# Fitting a minibinder to a cupin surface

How can a small helical protein cover greasy side chains while also satisfying the charges and exposed backbone around them? That is the problem posed by this site on a cupin domain-containing protein from Pseudomonadota. All structures and outcomes here are computed predictions, not measurements.

Target sequence: MRDITDIQAVRPGTNLLAEFDQVFLKDSQIRKTRIGGAEGAKFDEAGVEIKLLMVADRMHMLKVYFKKGSVVPRHVHADHSTIVCLQAGKLRVHIGDRTFMAKPGDVWQHPRGVPHYHEVLEDSQVIEIKSPASKTW

Starting binder, 71 residues: MELTKEERRERLRRLALGKALELYKKTGSIERARRVARASIAFFGKGFSDAEKDALFDEVFKEFLEEIASQ

Co-folded model of the target and the binder:
């Protein structure tokens, strides 16, 4: 299990650019980072890119970048909830046994314990808010 | 090798304290040091409840204040 000792293994090449002491950040100050998986789900060889936008005491916010045709396999968040807003692109979103087409501006949640996945129909960007604030990748 | 919850808490304490002291050294700002300690505990504290994180933060910040007062 990865744990807190891997904070020091936030390695020089994987430095998160969100400044935990800051109350305001410009998007240009925030480093985009490639990740290979999250919450036990593995992404395809292209991976997924993220920006850790802000961390607060009870939540954190990400921007997540998906390439058209990428696969985010079905998974579940056992210990947190996520709220998502589509900023750009087009997704087919599967939440439990329901399916929705999302366009920019649309919002949804992944309740704790509810399986979900999405299909990336166009290059897409989402804002995700997770609570509790803990790192999930 | 799995760490116990107690061992994970100790490592989180050291991390948060270290980040607070480092930021204080760079900036002289107690308030920014407070924020980085709290955010570090929140972000890296998977497996701890909010109550446990709050208690750890109180411990860390008390230690931080004692440390900077001794310098």
């Amino acid at each position: 299990m990865r744990d807190i000792t891997d904070i020091q293994a936030v390695r020089p090449g994987t430095n998160l650019l969100a400044e935990f002491d800051q109350v305001f950040l410009k998007d240009s100050q925030i480093r985009k980072t490639r990740i290979g998986g999250a919450e036990g789900a593995k992404f395809d060889e292209a991976g997924v890119e993220i920006k850790l936008l802000m961390v607060a005491d009870r939540m954190h916010m990400l921007k997540v970048y998906f390439k058209k045709g990428s696969v985010v396999p079905r998974h579940v968040h056992a210990d947190h909830s996520t709220i998502v807003c589509l900023q750009a692109g087009k997704l087919r979103v599967h939440i439990g046994d329901r399916t929705f087409m999302a366009k920019p501006g649309d919002v949804w949640q992944h309740p704790r314990g509810v399986p979900h996945y999405h299909e990336v129909l166009e290059d897409s960007q989402v804002i995700e808010i997770k609570s509790p604030a803990s790192k999930t990748w | 090798m799995e760490l116990t919850k107690e061992e994970r808490r100790e490592r989180l304490r050291r991390l948060a304290l270290g980040k607070a002291l480092e930021l204080y050294k760079k900036t002289g700002s107690i308030e920014r040091a407070r924020r980085v300690a709290r955010a570090s505990i929140a972000f890296f504290g998977k497996g701890f409840s909010d109550a446990e994180k709050d208690a750890l933060f109180d411990e860390v910040f008390k230690e931080f204040l004692e440390e900077i007062a001794s310098q």

Each variant is built on the running best and compared with it. Residues belong to the binder unless marked as the target's.

## Variant 1

Q: What does p.Arg38Phe/p.Ala42Arg/p.Asp50Leu/p.Asp54Glu do to the starting design?

A: Predicted affinity is far lower, and no reliable pose emerges. Arg38 and Ala42 originally lie against target Asp57, while Asp50 and Asp54 form salt bridges with target Arg58. Disturbing this charged patch may be costly, but no single replacement can be blamed.

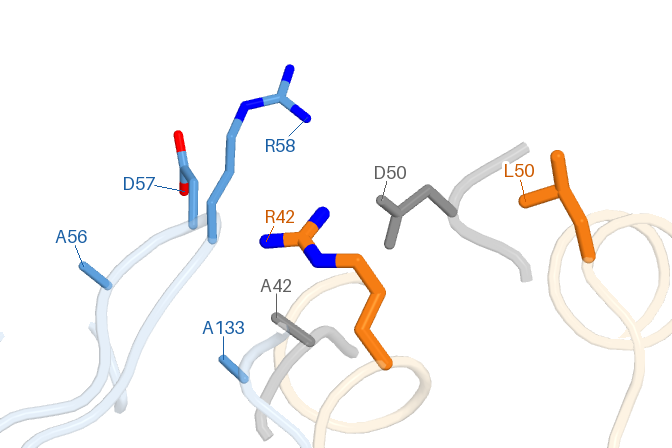
Replacements p.Ala42Arg/p.Asp50Leu near target Asp57 and Arg58, with old side chains gray, new ones orange and target residues blue. In every panel, a dashed line is a polar contact in that particular model; only those that persist from model to model count as bonds in the text.

## Variant 2

Q: How does p.Phe44Trp fare?

A: Predicted affinity is essentially unchanged, and the starting design stays. The larger ring on helix 2 keeps target Ile7 but trades target Phe20 for Val10 and Lys135. A few contacts disappear elsewhere, so gains and losses may cancel.

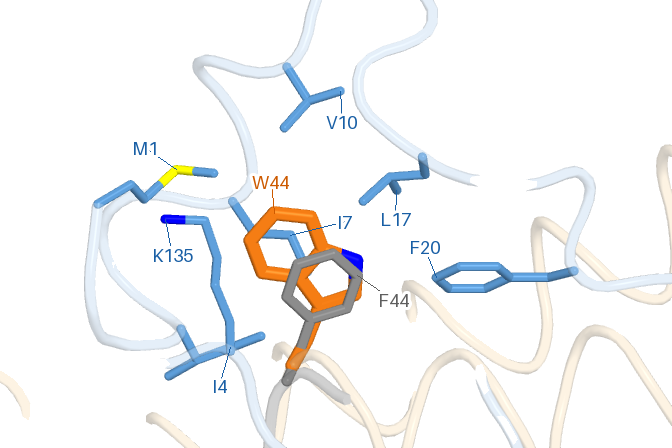
Replacement p.Phe44Trp among target Ile7, Val10, Phe20 and Lys135.

## Variant 3

Q: What follows from p.Phe43Leu?

A: It is predicted to destabilize the complex severely, leaving the pose uncertain. Phe43 nestles among target Leu16, Phe20, Leu52, Val55, His60, Lys135 and Trp137. Leucine is also hydrophobic, but probably lacks the size and flat shape to fill this pocket.

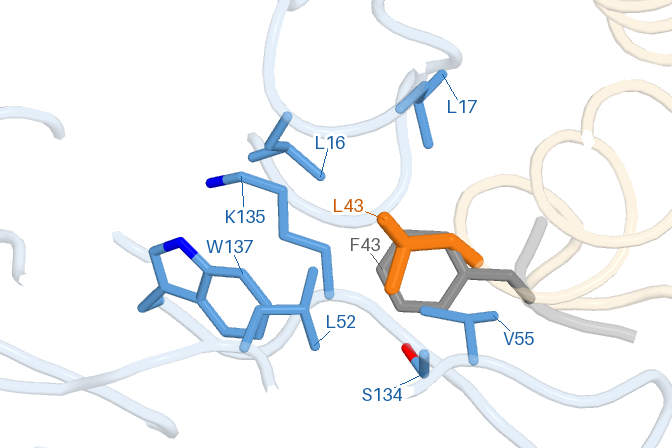
Replacement p.Phe43Leu beside target Leu52, Val55 and Trp137.

## Variant 4

Q: What is the effect of p.Asp50Ser on helix 3?

A: It is expected to reduce affinity. Neutral serine cannot keep aspartate's salt bridge with target Arg58, and the Asp54 bridge goes too. The two acids may hold that arginine together.

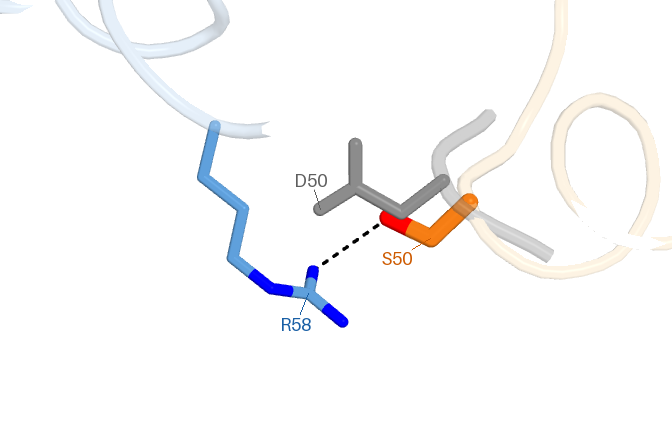
Replacement p.Asp50Ser with target Arg58.

## Variant 5

Q: How does the complex respond to p.Ala39Asn?

A: This replacement is predicted to improve binding and enters the running best. Alanine on helix 2 only rests against target Phe20. Asparagine hydrogen-bonds to the backbone of target Phe20, Val55 and Asp57 and contacts target Val55 and Ala56. Its amide, both donor and acceptor, seems well suited to exposed peptide groups.

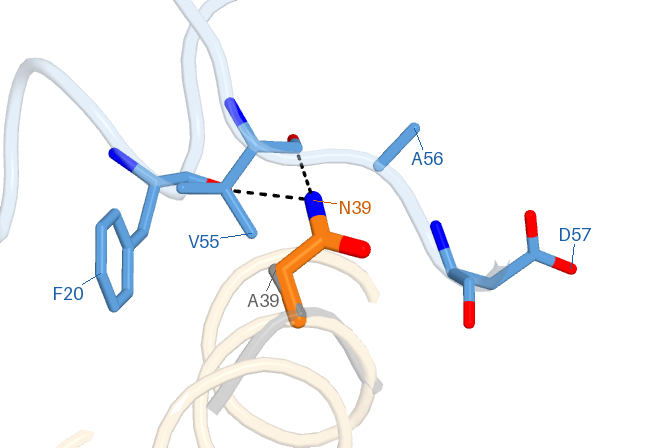
Replacement p.Ala39Asn among target Phe20, Val55, Ala56 and Asp57.

## Variant 6

Q: What comes of p.Glu22Asp/p.Arg32Phe/p.Val36Arg/p.Phe44Asn?

A: The set is predicted to impair binding greatly, and its placement is unresolved. Glu22 has no steady partner, but Arg32 pairs with target Asp21, and Val36 and Phe44 cover target Phe20. Losing both a charge pair and nonpolar cover could explain the result.

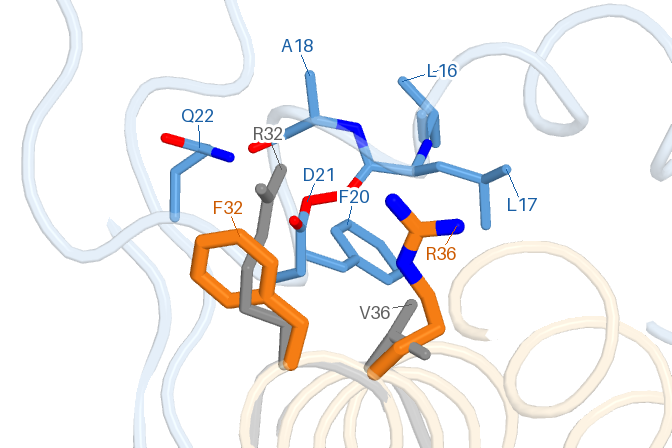
Replacements p.Val36Arg/p.Arg32Phe near target Phe20 and Asp21, overlaid on the earlier pose.

## Variant 7

Q: Where does p.Arg8Lys/p.Val36Ser/p.Phe44Trp/p.Lys46Gly lead?

A: Predicted affinity is much higher, and all four replacements join the running best. Where Arg8 grazes target Thr5, Lys8 forms a salt bridge with target Asp3. Ser36 exchanges valine's packing for a hydrogen bond to the backbone of target Glu19. Trp44 leaves target Phe20 for Ile4, Ile7, Leu16 and Lys135, adding a backbone hydrogen bond to target Ile4. Gly46 gives up a salt bridge with target Asp79.

Elsewhere, Lys19 gains bonds to the backbone of target Leu17 and Ala18. Tryptophan alone made no clear difference earlier, so any benefit from it may depend on its neighbors.

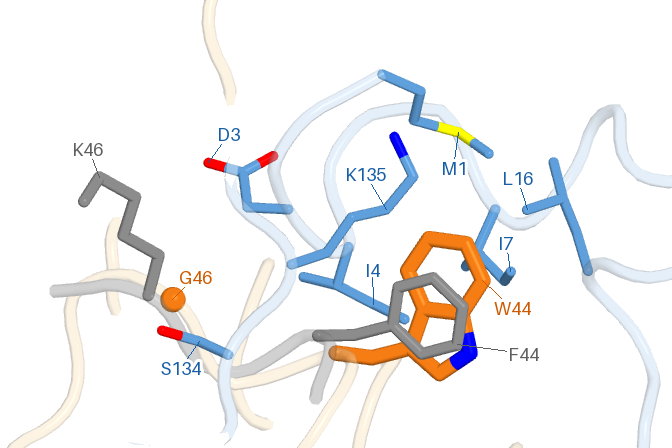
Replacements p.Phe44Trp/p.Lys46Gly near target Asp3, Ile4, Ile7, Leu16 and Lys135.

## Variant 8

Q: What happens with p.Leu3Met/p.Arg35Glu/p.Arg38Met/p.Asp50Asn?

A: Predicted affinity is sharply lower, with no trustworthy arrangement of the chains. In the running best, these positions meet target Thr5, Asp21, Asp57 and Arg58, respectively. Glu35 could repel target Asp21, and Asn50 lacks the charge to pair with target Arg58.

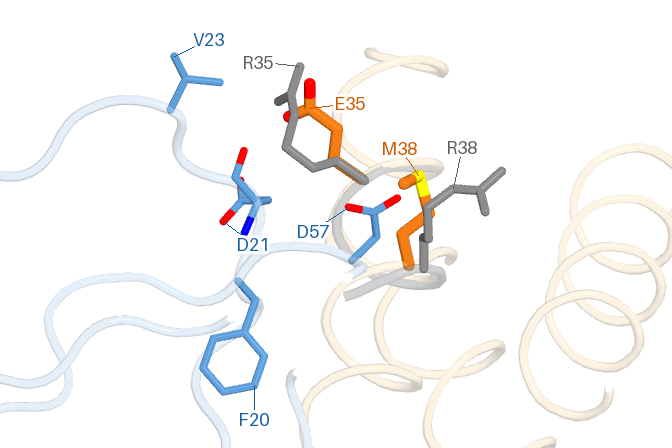
Replacements p.Arg35Glu/p.Arg38Met near target Asp21, Val23 and Asp57, superimposed on the earlier pose.

## Variant 9

Q: What does p.Lys8Arg do on helix 1?

A: The reversal is predicted to impair binding. Arginine keeps the charge but loses lysine's salt bridge to target Asp3 and its contact with target Ile4. The Lys19 backbone bonds also vanish. Lysine's shape apparently fits better, supporting a role for it in variant 7.

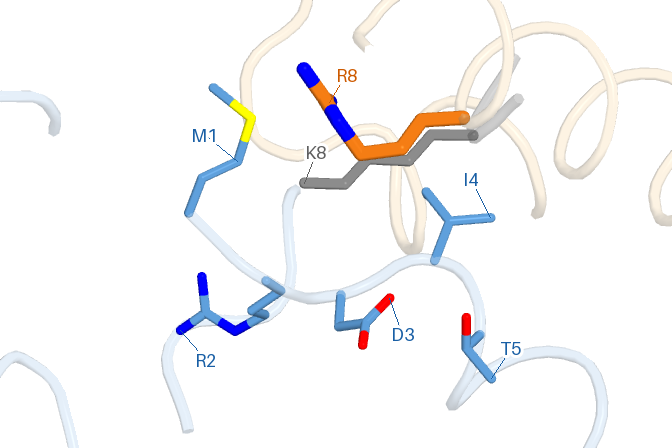
Replacement p.Lys8Arg beside target Asp3, Ile4 and Thr5.

## Variant 10

Q: How does p.Leu12Tyr/p.Arg35Trp/p.Arg38Tyr/p.Trp44Met compare?

A: It is expected to reduce affinity drastically, and no dependable pose is found. Leu12 and Trp44 ordinarily share target Ile4, while the arginines flank target Asp21 and Asp57. Aromatic rings may suit those acids poorly, and methionine offers less surface than tryptophan.

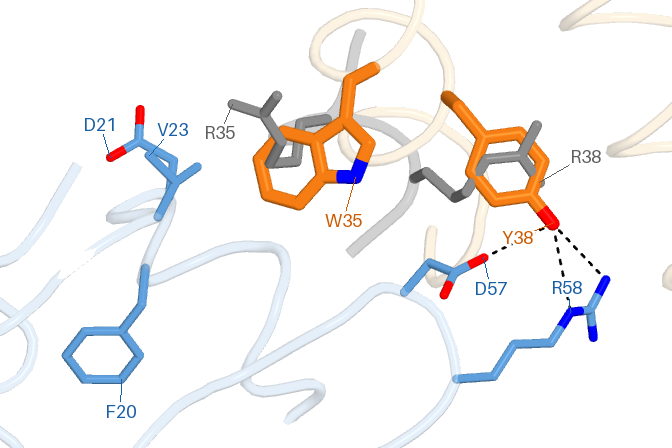
Replacements p.Arg35Trp/p.Arg38Tyr near target Asp21, Asp57 and Arg58.

## Variant 11

Q: What is the outcome of p.Arg38Lys?

A: Predicted affinity is lower. Lysine still contacts target Asp57, but its positive charge sits near target Arg58, and Leu15, Ser36 and Trp44 each lose a contact. Repulsion may contribute, although Arg38 has the same close approach in the starting design.

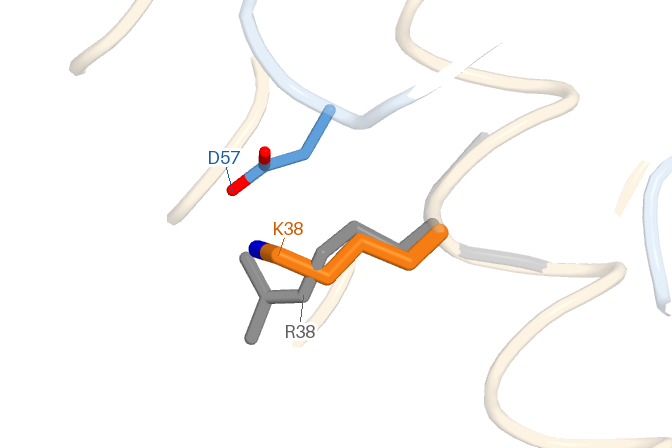
Replacement p.Arg38Lys with target Asp57.

## Variant 12

Q: What results from p.Ala42Lys?

A: It is predicted to destabilize the complex greatly, with the binding mode left unclear. Ala42 lies against target Asp57 and makes a backbone hydrogen bond with target Ser134. So close an approach probably leaves no room for lysine, despite the nearby acid.

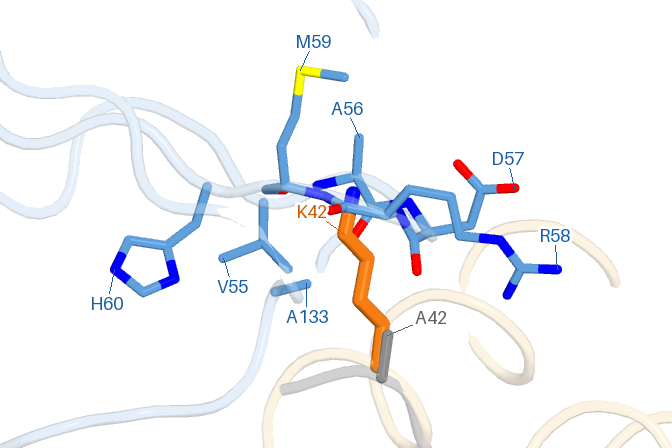
Replacement p.Ala42Lys near target Asp57, His60 and Ala133, placed on the earlier pose.

## Variant 13

Q: How does p.Lys8Arg/p.Lys19Gln/p.Asn39Ser/p.Asp50Leu perform?

A: Together they are predicted to impair binding severely, and the model cannot settle on a pose. They remove the side chains that pair with target Asp3 and Arg58 and alter two that bind the target's backbone. Serine is probably too short to reproduce the Asn39 network.

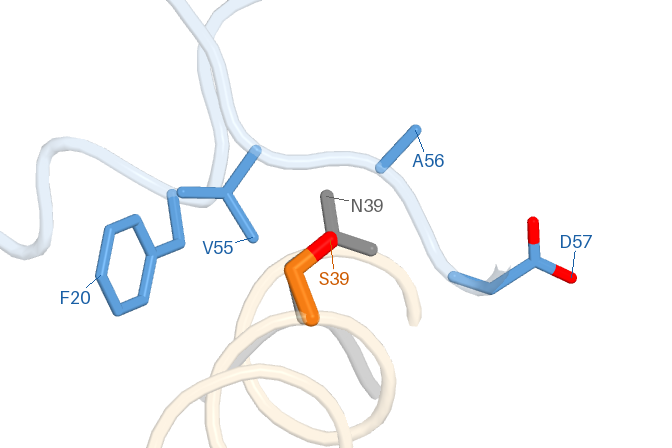
Replacement p.Asn39Ser among target Phe20, Val55, Ala56 and Asp57.

## Variant 14

Q: What does p.Ala42Val bring?

A: Predicted affinity is far lower. Valine keeps target Asp57 and reaches target Ala133, but the backbone bond to target Ser134 is gone. New salt bridges elsewhere do not compensate. As with lysine, extra bulk seems to disrupt a close fit.

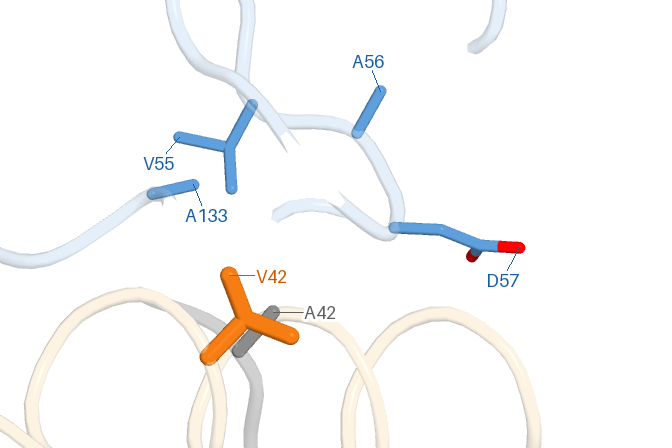
Replacement p.Ala42Val between target Asp57 and Ala133.

## Variant 15

Q: What follows from p.Lys8Arg/p.Ser36Val/p.Ala42Ser/p.Asp50Leu?

A: This combination is expected to reduce affinity greatly. The salt bridges from positions 8 and 50 disappear, and Val36 trades the hydrogen bond to target Glu19 for packing on target Phe20. Ser42 bonds to the backbone of target Asp57 instead of Ser134. The polar losses probably outweigh the new contacts.

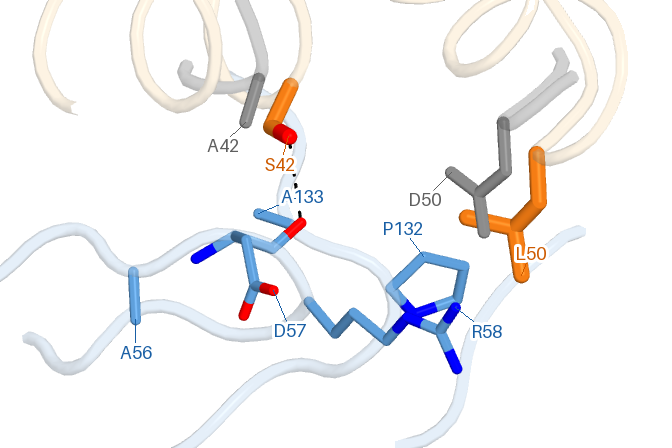
Replacements p.Ala42Ser/p.Asp50Leu near target Asp57, Arg58 and Pro132.

## Variant 16

Q: What is the effect of p.Arg11Lys/p.Asn39Ala/p.Trp44Phe/p.Asp50Leu?

A: The variant is predicted to destabilize the complex substantially. Lys11 drops arginine's hydrogen bond to target Gln8, Ala39 loses the amide's backbone bonds, and Phe44 leaves target Ile4, Ile7 and Leu16. Leu50 touches target Arg58 but cannot pair with its charge. Packing alone seems a poor substitute.

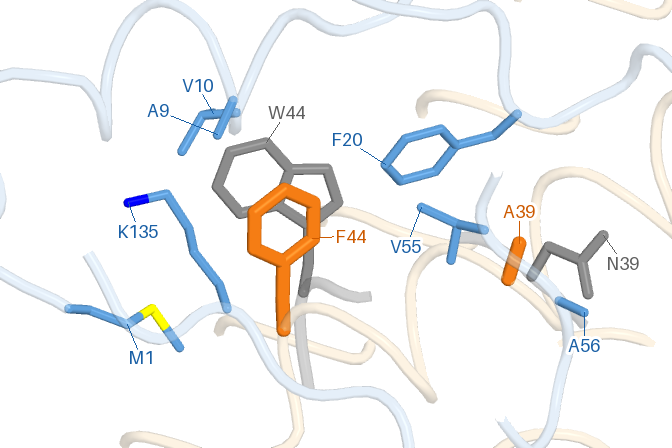
Replacements p.Trp44Phe/p.Asn39Ala near target Val10, Phe20, Val55 and Lys135.

## Variant 17

Q: How does p.Leu15Val/p.Arg32Met/p.Asn39Ala/p.Lys53Gln fare?

A: Predicted affinity is much lower, and the docking is too uncertain to interpret. Lys53 only brushes the target, so likelier causes are the removal of the Asn39 amide, the lost Arg32 charge opposite target Asp21, and a shorter reach from position 15 toward target Ile7.

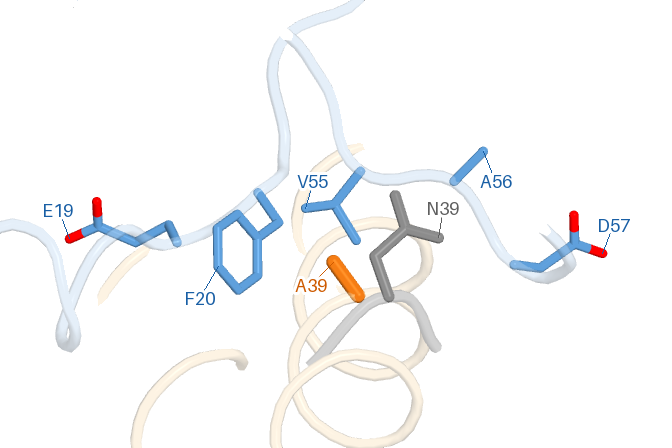
Replacement p.Asn39Ala near target Phe20, Val55 and Asp57, mapped onto the earlier pose.

## Variant 18

Q: What does p.Leu23His do on helix 1?

A: It is predicted to impair binding strongly. Histidine keeps leucine's contacts with target Glu19 and Asp21 and hydrogen-bonds to both, while Lys19, Ser36 and Trp44 each lose a contact. These small shifts do not readily explain so large a drop.

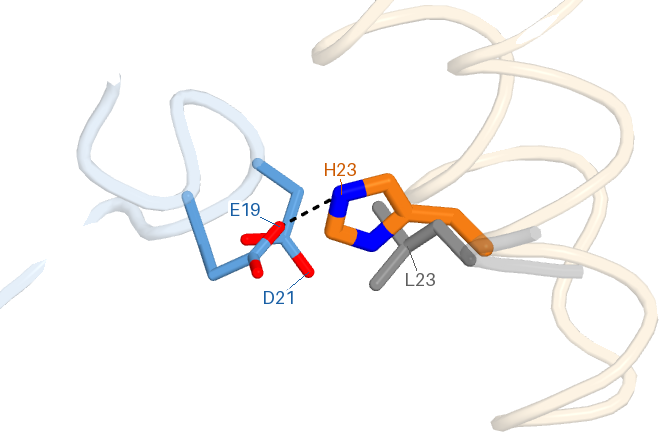
Replacement p.Leu23His beside target Glu19 and Asp21.

## What this target wants

The best design overall is variant 7, carrying p.Arg8Lys/p.Val36Ser/p.Ala39Asn/p.Phe44Trp/p.Lys46Gly. Its interface is modelled with confidence, and its predicted affinity is far higher than the starting design's.

Final sequence: MELTKEEKRERLRRLALGKALELYKKTGSIERARRSARNSIAFWGGGFSDAEKDALFDEVFKEFLEEIASQ

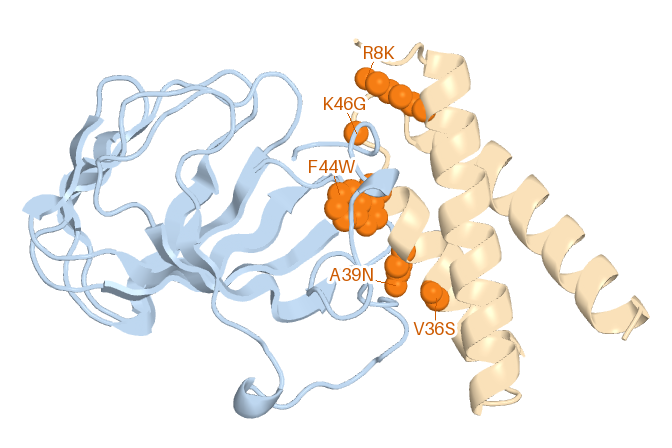
The final complex, with the target pale blue, the binder pale orange and side chains that differ from the start as orange spheres.

The predictions favor a helix 2 with aromatic Phe43 in the hydrophobic pocket, small Ala42 beside it, and the Asn39 amide bonding to the target's backbone. Around this core, they favor Lys8 opposite target Asp3, Arg38 by target Asp57, Leu23 against target Glu19 and Asp21, and acidic Asp50 facing target Arg58. Ser36, Trp44 and Gly46 are supported only as part of a group. Arg32 and Arg35 near target Asp21, and Asp54 near target Arg58, look well matched but are never tested alone.

The predictions argue against shrinking Phe43, enlarging Ala42, neutralizing Asp50, or treating lysine and arginine as interchangeable. They also discourage adding a hydrogen bond or salt bridge that unsettles neighboring contacts.